# Reshaping a nanobody against a DUF3717 domain-containing protein

A tyrosine on a helix is the only aromatic residue in the site we are looking at. Around it lie hydrophobic and charged side chains, with a loop to one side. This surface belongs to our target, a DUF3717 domain-containing protein.

Here is the target: MSEISIHELEAAINFWRARSPSSGDELVLCKEASALSKPYALMIVQRQHTLSPDRLDGIAKLAWQSYVHLKNSL

And here is the starting nanobody: EVKLVESGGGLVQPGGSLRLSCAASGFTVSSAEWGWYRQTPGKQRDLVADIESRGSTDYGDSVKGRFTISRDNTKNTVYLQMNSLKPEDTAVYYCAALRFSDPTRLYWGQGTQVTVSS

A model of the two together, with the target as the first chain:
Amino acid sequence: MSEISIHELEAAINFWRARSPSSGDELVLCKEASALSKPYALMIVQRQHTLSPDRLDGIAKLAWQSYVHLKNSL
Amino acid sequence: EVKLVESGGGLVQPGGSLRLSCAASGFTVSSAEWGWYRQTPGKQRDLVADIESRGSTDYGDSVKGRFTISRDNTKNTVYLQMNSLKPEDTAVYYCAALRFSDPTRLYWGQGTQVTVSS
């Protein structure tokens, strides 16, 4: 997988958030959206526009890989 | 209005301790993901610690075992306890939040200076 853009990471976060309970209240992000928000926040703080997939670890890596798989399934 | 205010920085000798506070208003600390970051002049901001809404914590390698992130829902405040401070910990420290209502918008405060020097 080539570099992940900040836009692609936003899309992944929103993809997983949409699969969470639909409440507008601030209950809890699902584990996938929560895990992806960490590298997302770091990219914003460091003003990075791309991220190597190799820098993802643990739940964030799984969340990204599953997102790519699921979005490719339609 | 969402607002984050850091405090607790200062001058401390090597080996000393400080506790930073990040007071939140406009939302509850339990409804967001939280992180502490630090920056030295001319360098990128680096992750120091984060705490998920579910309570899971993570730390930068250089601070692991010395720093602890926590939150107090009754005071609506997130903390960074810094122990065994070293000169290389000298930086401006920032707290930041991603709210669950908009997890693609990062909120952060003005920063608090920590200086570790003999």
């Amino acid at each position: 997988m080539s570099e992940i853009s900040i836009h692609e990471l936003e899309a992944a976060i929103n993809f997983w958030r949409a699969r969470s309970p639909s409440s507008g209240d601030e209950l809890v992000l699902c584990k996938e959206a929560s895990a992806l928000s960490k590298p997302y926040a770091l990219m914003i703080v460091q003003r990075q526009h791309t991220l190597s997939p190799d820098r993802l670890d643990g739940i964030a890596k799984l969340a990204w890989q599953s997102y790519v798989h699921l979005k490719n399934s339609l | 209005e969402v607002k984050l205010v850091e405090s607790g920085g200062g001058l401390v000798q090597p080996g000393g301790s400080l506790r930073l506070s990040c007071a939140a208003s406009g939302f509850t600390v339990s409804s967001a993901e939280w992180g502490w970051y630090r920056q030295t002049p001319g360098k990128q901001r680096d992750l120091v610690a984060d705490i998920e809404s579910r309570g899971s914590t993570d730390y930068g390698d250089s601070v692991k075992g010395r720093f602890t992130i926590s939150r107090d829902n009754t005071k609506n405040t997130v903390y960074l306890q810094m122990n065994s401070l070293k000169p290389e910990d000298t930086a401006v420290y920032y707290c930041a939040a991603l709210r669950f209502s908009d997890p693609t918008r990062l909120y952060w405060g003005q920063g608090t200076q920590v200086t570790v020097s003999s």

Every structure and effect we discuss comes from a computed model of the interface, not from measurement. Numbering runs sequentially along each chain and follows no antibody scheme.

At the outset, the binder's CDR3 reaches target R17, Y40 and the loop from L27 to L29. CDR2 pairs acidic side chains with target K38, while the framework meets target V45 and Q46. Each variant is built on, and compared with, the best design so far, which we call the template. Substitutions are always in the binder.

## F100E

We begin in CDR3, where F100E reduces predicted binding. The phenylalanine lies against target L27, V28 and L29, and its backbone hydrogen-bonds to target R17. The variant cannot be placed reliably, so we can only infer that a carboxylate suits this hydrophobic stretch poorly.

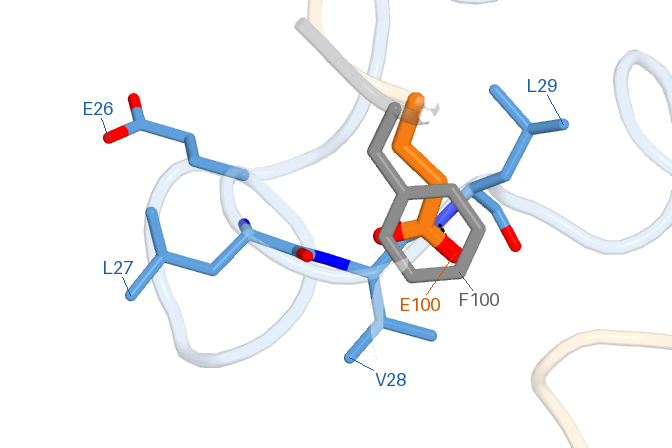
F100E, with the old side chain in gray, the new one in orange and target E26, L27, V28 and L29 in blue. Only one of the repeated predictions is pictured each time, with dashes for its possible hydrogen bonds; only those that persist from model to model count as bonds in the text.

## S53T

With S53T, in CDR2, predicted binding is essentially unchanged. Serine only grazes target V28 and L29, and threonine only grazes V28, so the added methyl group apparently finds little to do.

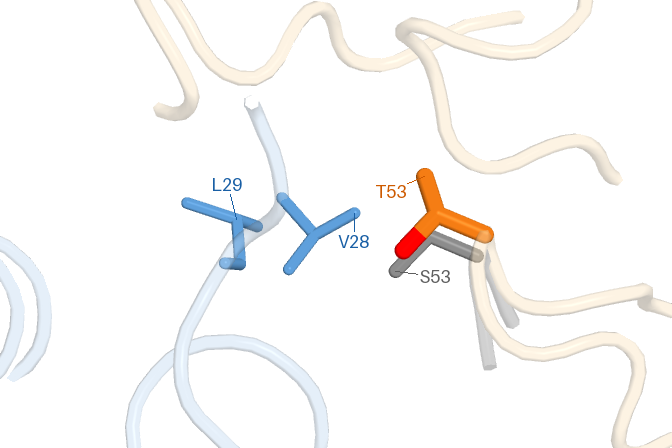
S53T beside target V28 and L29.

## R54Q

Next door, R54Q ranks about level with the template. Arginine rests against target V28 and hydrogen-bonds to the backbone of target L29, whereas glutamine merely brushes V28. Those arginine contacts seem dispensable here.

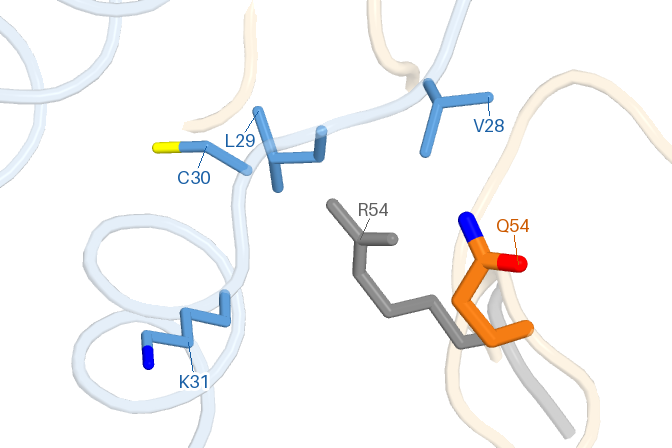
R54Q with target V28, L29, C30 and K31.

## T104S

Back in CDR3, T104S is predicted to weaken binding. Threonine sits against target E10 and Y40, with a backbone hydrogen bond to the tyrosine. The serine variant has no dependable modelled position, but losing a methyl group plausibly removes useful packing.

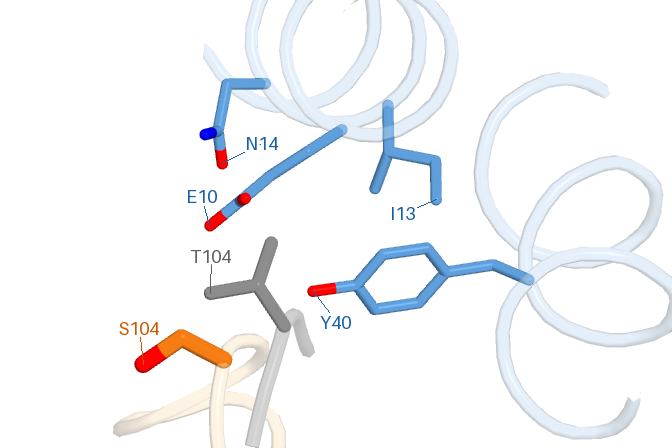
T104S near target E10, I13, N14 and Y40.

## T104L

At the same position, T104L is predicted to strengthen binding greatly. Leucine gives up the contact with target E10 and the backbone hydrogen bond, and nestles against target I13, R17 and Y40. A larger hydrocarbon probably fills this space better, which also fits the serine result.

Elsewhere, binder P103 leaves target I13 and R17, and binder S53 takes over from R54 in bonding to the target L29 backbone. This variant becomes our template.

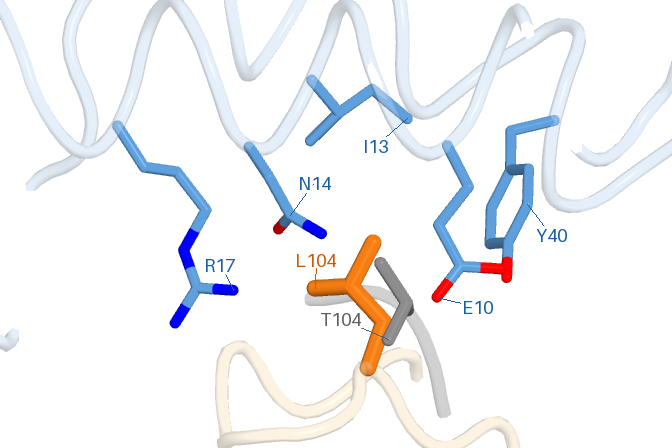
T104L among target E10, I13, N14, R17 and Y40.

## S53P + L98P

S53P + L98P ranks far lower. In the template, S53 bonds to the target L29 backbone, and L98, in CDR3, leans on target S37 and Y40. No trustworthy arrangement emerges for the variant. Proline restricts the backbone and lacks an amide hydrogen, so either substitution could distort its loop.

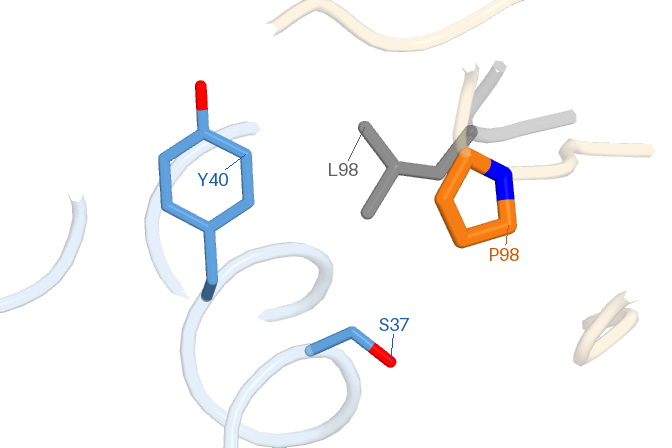
L98P beside target S37 and Y40.

## S53R + F100L + S101D

The predicted effect of S53R + F100L + S101D is negative. Arginine moves the hydrogen bond at position 53 from the backbone of target L29 to that of L27, and binder E52 loses contact with target S34. Both CDR3 replacements keep their predecessors' contacts, so we have no clear culprit.

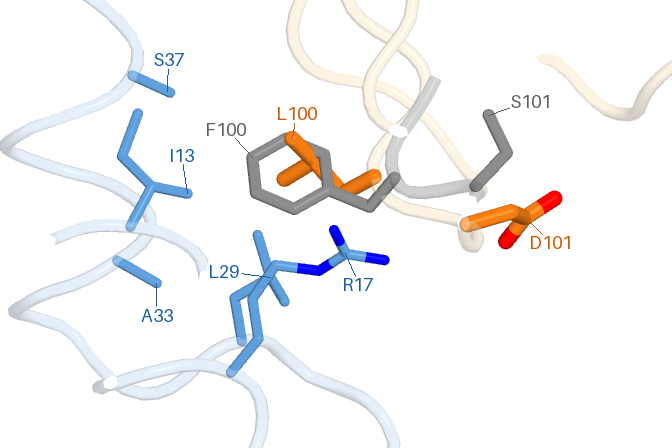
F100L and S101D with target I13, R17, L29, A33 and S37.

## E33L

In CDR1, E33L leaves predicted binding about the same. Glutamate touches target L29 and hydrogen-bonds to target S34; leucine instead lies against target S37 and K38. That lysine gains a salt bridge with binder D58 and loses the one with binder E52. The gains and losses may simply cancel.

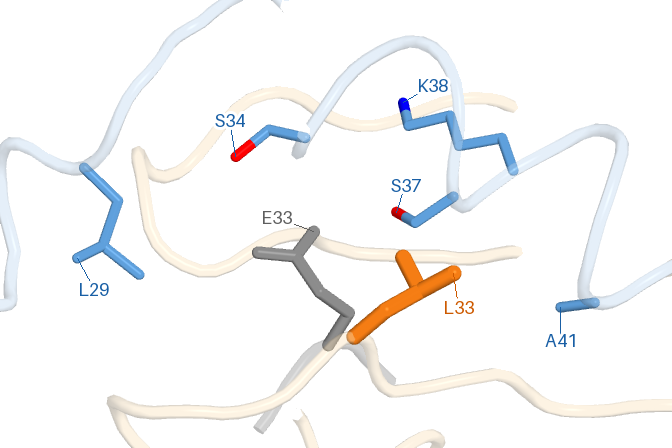
E33L with target L29, S34, S37, K38 and A41.

## E33V + F100E

E33V + F100E is predicted to bind worse. Valine, like leucine, reaches target S37 and K38. E100 still touches target L29 but lacks the backbone hydrogen bond to target R17. Our earlier look at F100E makes glutamate the likelier cause, though this pair does not separate them.

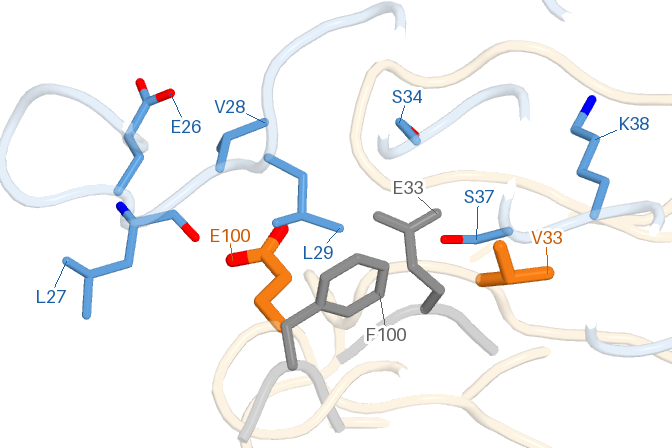
F100E and E33V with target E26 to L29, S34, S37 and K38.

## F100S + S101R

For F100S + S101R, the predicted effect is neutral. Serine keeps the backbone bond to target R17 and the contact with target L29, and adds a hydrogen bond to the target L27 backbone. Position 101 trades its own backbone bond to R17 for a salt bridge with target D25. New polar contacts may make up for the missing ring.

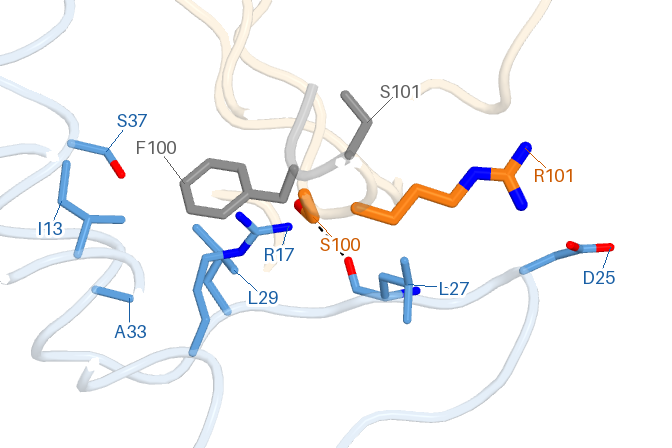
F100S and S101R near target R17, D25, L27 and L29.

## E33L + S53T

Combining E33L + S53T makes no appreciable difference to predicted binding. Leucine again shifts to target S37 and K38, while threonine loses serine's hydrogen bond and only skims the target loop. Binder E52 exchanges its salt bridge with target K38 for a hydrogen bond to target S34, in what looks like another even trade.

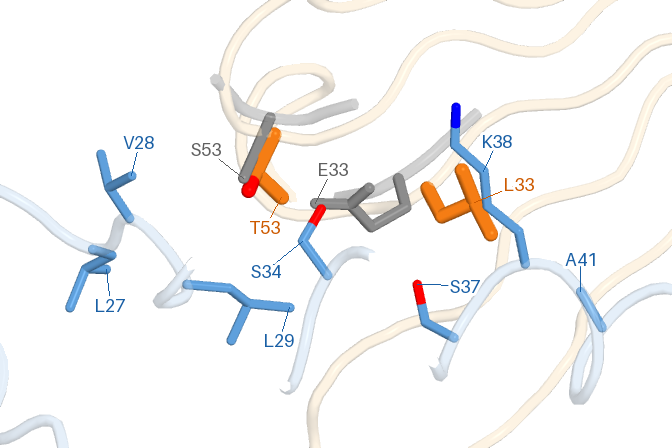
E33L and S53T with target V28, L29, S34, S37 and K38.

## E33T + D50Y + F100Q

Predicted binding is reduced by E33T + D50Y + F100Q. T33 hardly reaches the target, and Q100 lacks the backbone bond to target R17. In CDR2, tyrosine replaces the D50 salt bridge to target K38 with a hydrogen bond to that residue's backbone. Binder E52 loses its bridge too, although D58 gains one. Any of these losses could contribute.

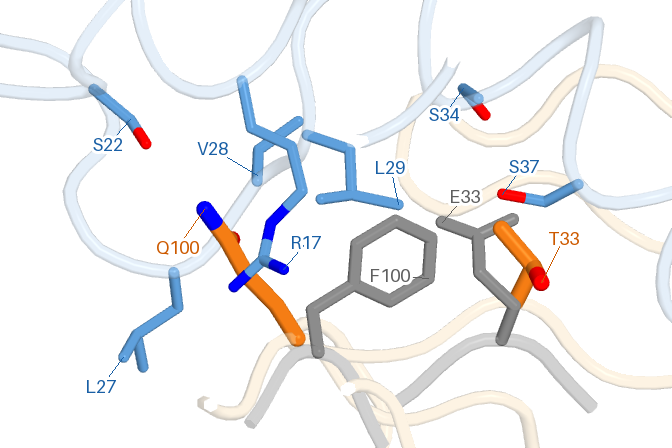
F100Q and E33T near target R17, L29, S34 and S37.

## L98N

L98N alone is predicted to weaken binding sharply. Leucine presses against target S37 and Y40, but the polar asparagine scarcely reaches S37 and leaves the tyrosine altogether. Hydrophobic packing here seems important, consistent with the variant that carries L98P.

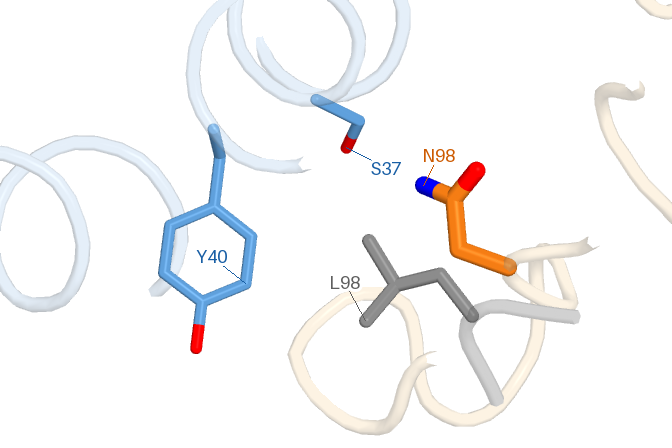
L98N beside target S37 and Y40.

## S53T + F100L

S53T + F100L ranks alongside the template. Threonine preserves the hydrogen bond to the target L29 backbone. Leucine keeps the backbone bond to target R17 and covers target L27 and L29, so position 100 does not appear to need an aromatic ring.

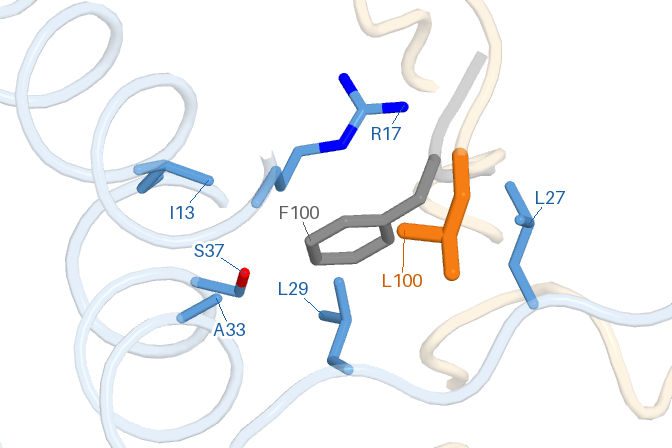
F100L with target I13, R17, L27, L29, A33 and S37.

## E33L + S53T + S101T

With E33L + S53T + S101T, predicted binding is improved. L33 moves to target S37 and K38. T53 touches target L29 and now hydrogen-bonds to target S34. Binder D58 replaces E52 in bridging to K38, and L104 reaches target E10.

Recall that E33L + S53T is neutral on the same template, so S101T tips the balance in this background. Yet T101 makes the same backbone bond to target R17 as serine, so its own contacts do not explain why. We carry all three substitutions forward.

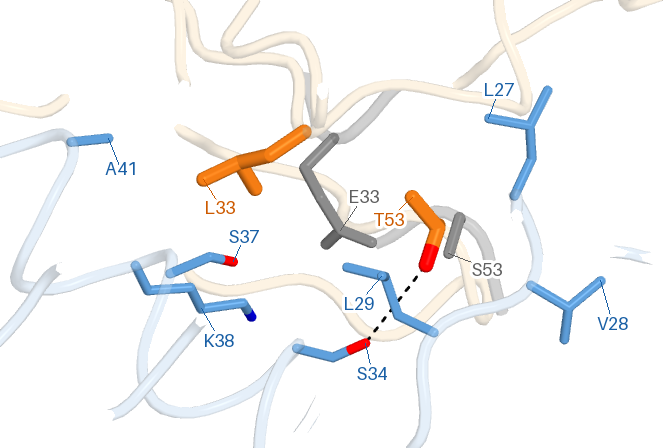
E33L and S53T among target L29, S34, S37 and K38.

## L33V + E52R + T53S

L33V + E52R + T53S ranks lower than the new template. Valine loses leucine's snug fit against target S37 and K38, serine turns to target L27, and R52 gives up glutamate's contact with K38. Binder T101 also loses its bond to target R17. Repulsion between arginine and the target lysine is plausible, but we cannot isolate it.

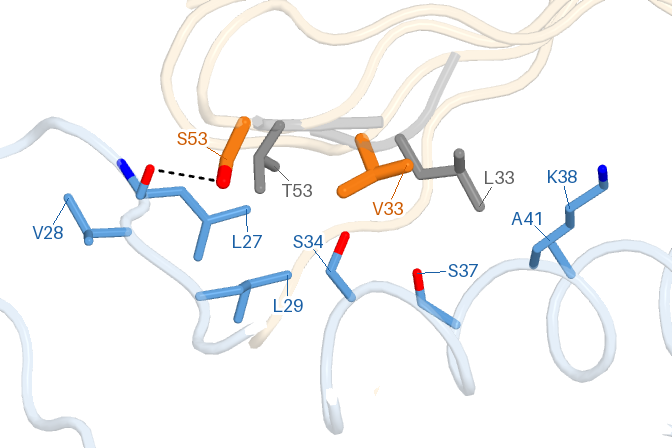
T53S and L33V with target L27, L29, S34, S37 and K38.

## T53F + D58T

In CDR2, T53F + D58T has a negative predicted effect. Phenylalanine lies along target V28 and L29 but cannot keep threonine's hydrogen bond to target S34. At position 58, the salt bridge to target K38 becomes a hydrogen bond. The added packing perhaps fails to repay these polar losses.

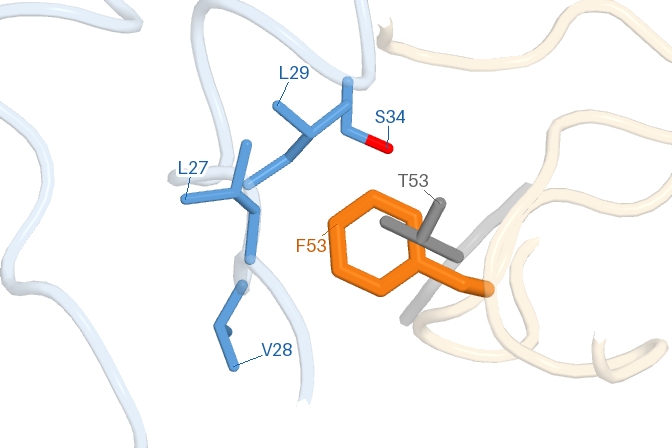
T53F beside target L27, V28, L29 and S34.

## W34M + E52D

W34M + E52D is predicted to bind better. Where E52 simply rests against target K38, the shorter aspartate also forms a salt bridge. Binder D46 gains a hydrogen bond to target Q46 and binder R54 meets target S34, while binder R45 leaves target V45.

The salt bridge is a tempting explanation. However, binder position 34, in CDR1, could matter indirectly, even though neither tryptophan nor methionine makes lasting contact with the target. Both substitutions are kept.

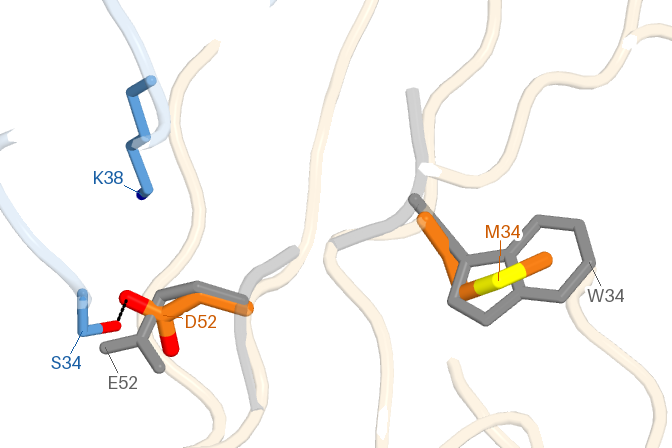
E52D and W34M with target S34 and K38.

## E33L + W34M + E52D + S53T + S101T + T104L

Together, these substitutions give our best design, predicted to bind far better than the starting nanobody and with a confidently modelled interface.

Its sequence is: EVKLVESGGGLVQPGGSLRLSCAASGFTVSSALMGWYRQTPGKQRDLVADIDTRGSTDYGDSVKGRFTISRDNTKNTVYLQMNSLKPEDTAVYYCAALRFTDPLRLYWGQGTQVTVSS

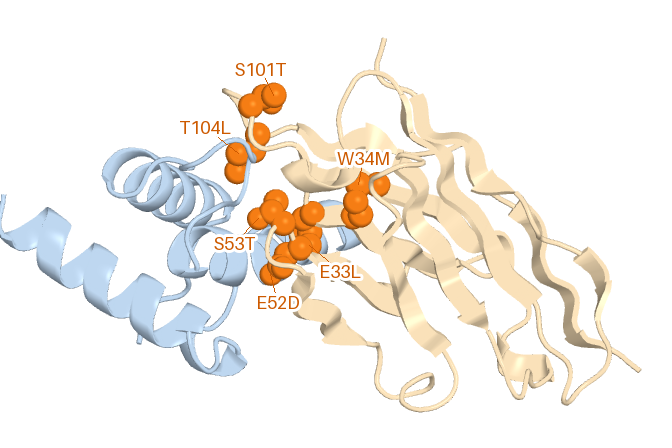
The whole final complex, with the target in pale blue, the binder in pale orange and side chains that differ from the start as orange spheres.

So what does this target want? Most clearly, the predictions favor hydrophobic side chains around target Y40: leucine at binder position 98, and leucine at 104, which also reaches target E10 and I13. Nearby, binder L106, Y37 and W108 cover target I44 and V45, though no variant tests them.

Around target K38, the favored arrangement is acidic, with aspartates at binder positions 50, 52 and 58 and leucine at 33 alongside. That evidence comes mostly from combined substitutions, so it is less certain.

Target R17 is held by the backbone of binder positions 100 and 101 and by a salt bridge from binder D102. Phenylalanine or leucine serves at 100, as does serine when paired with R101. The best design uses threonine at 101, and also at 53, where a small hydroxyl-bearing side chain can bond to the target loop.

The predictions argue against shrinking position 104, putting asparagine at 98 or placing glutamate at 100. More tentatively, they discourage the proline pair at 53 and 98, bulky residues at 53, and removing or reversing the negative charges that face target K38.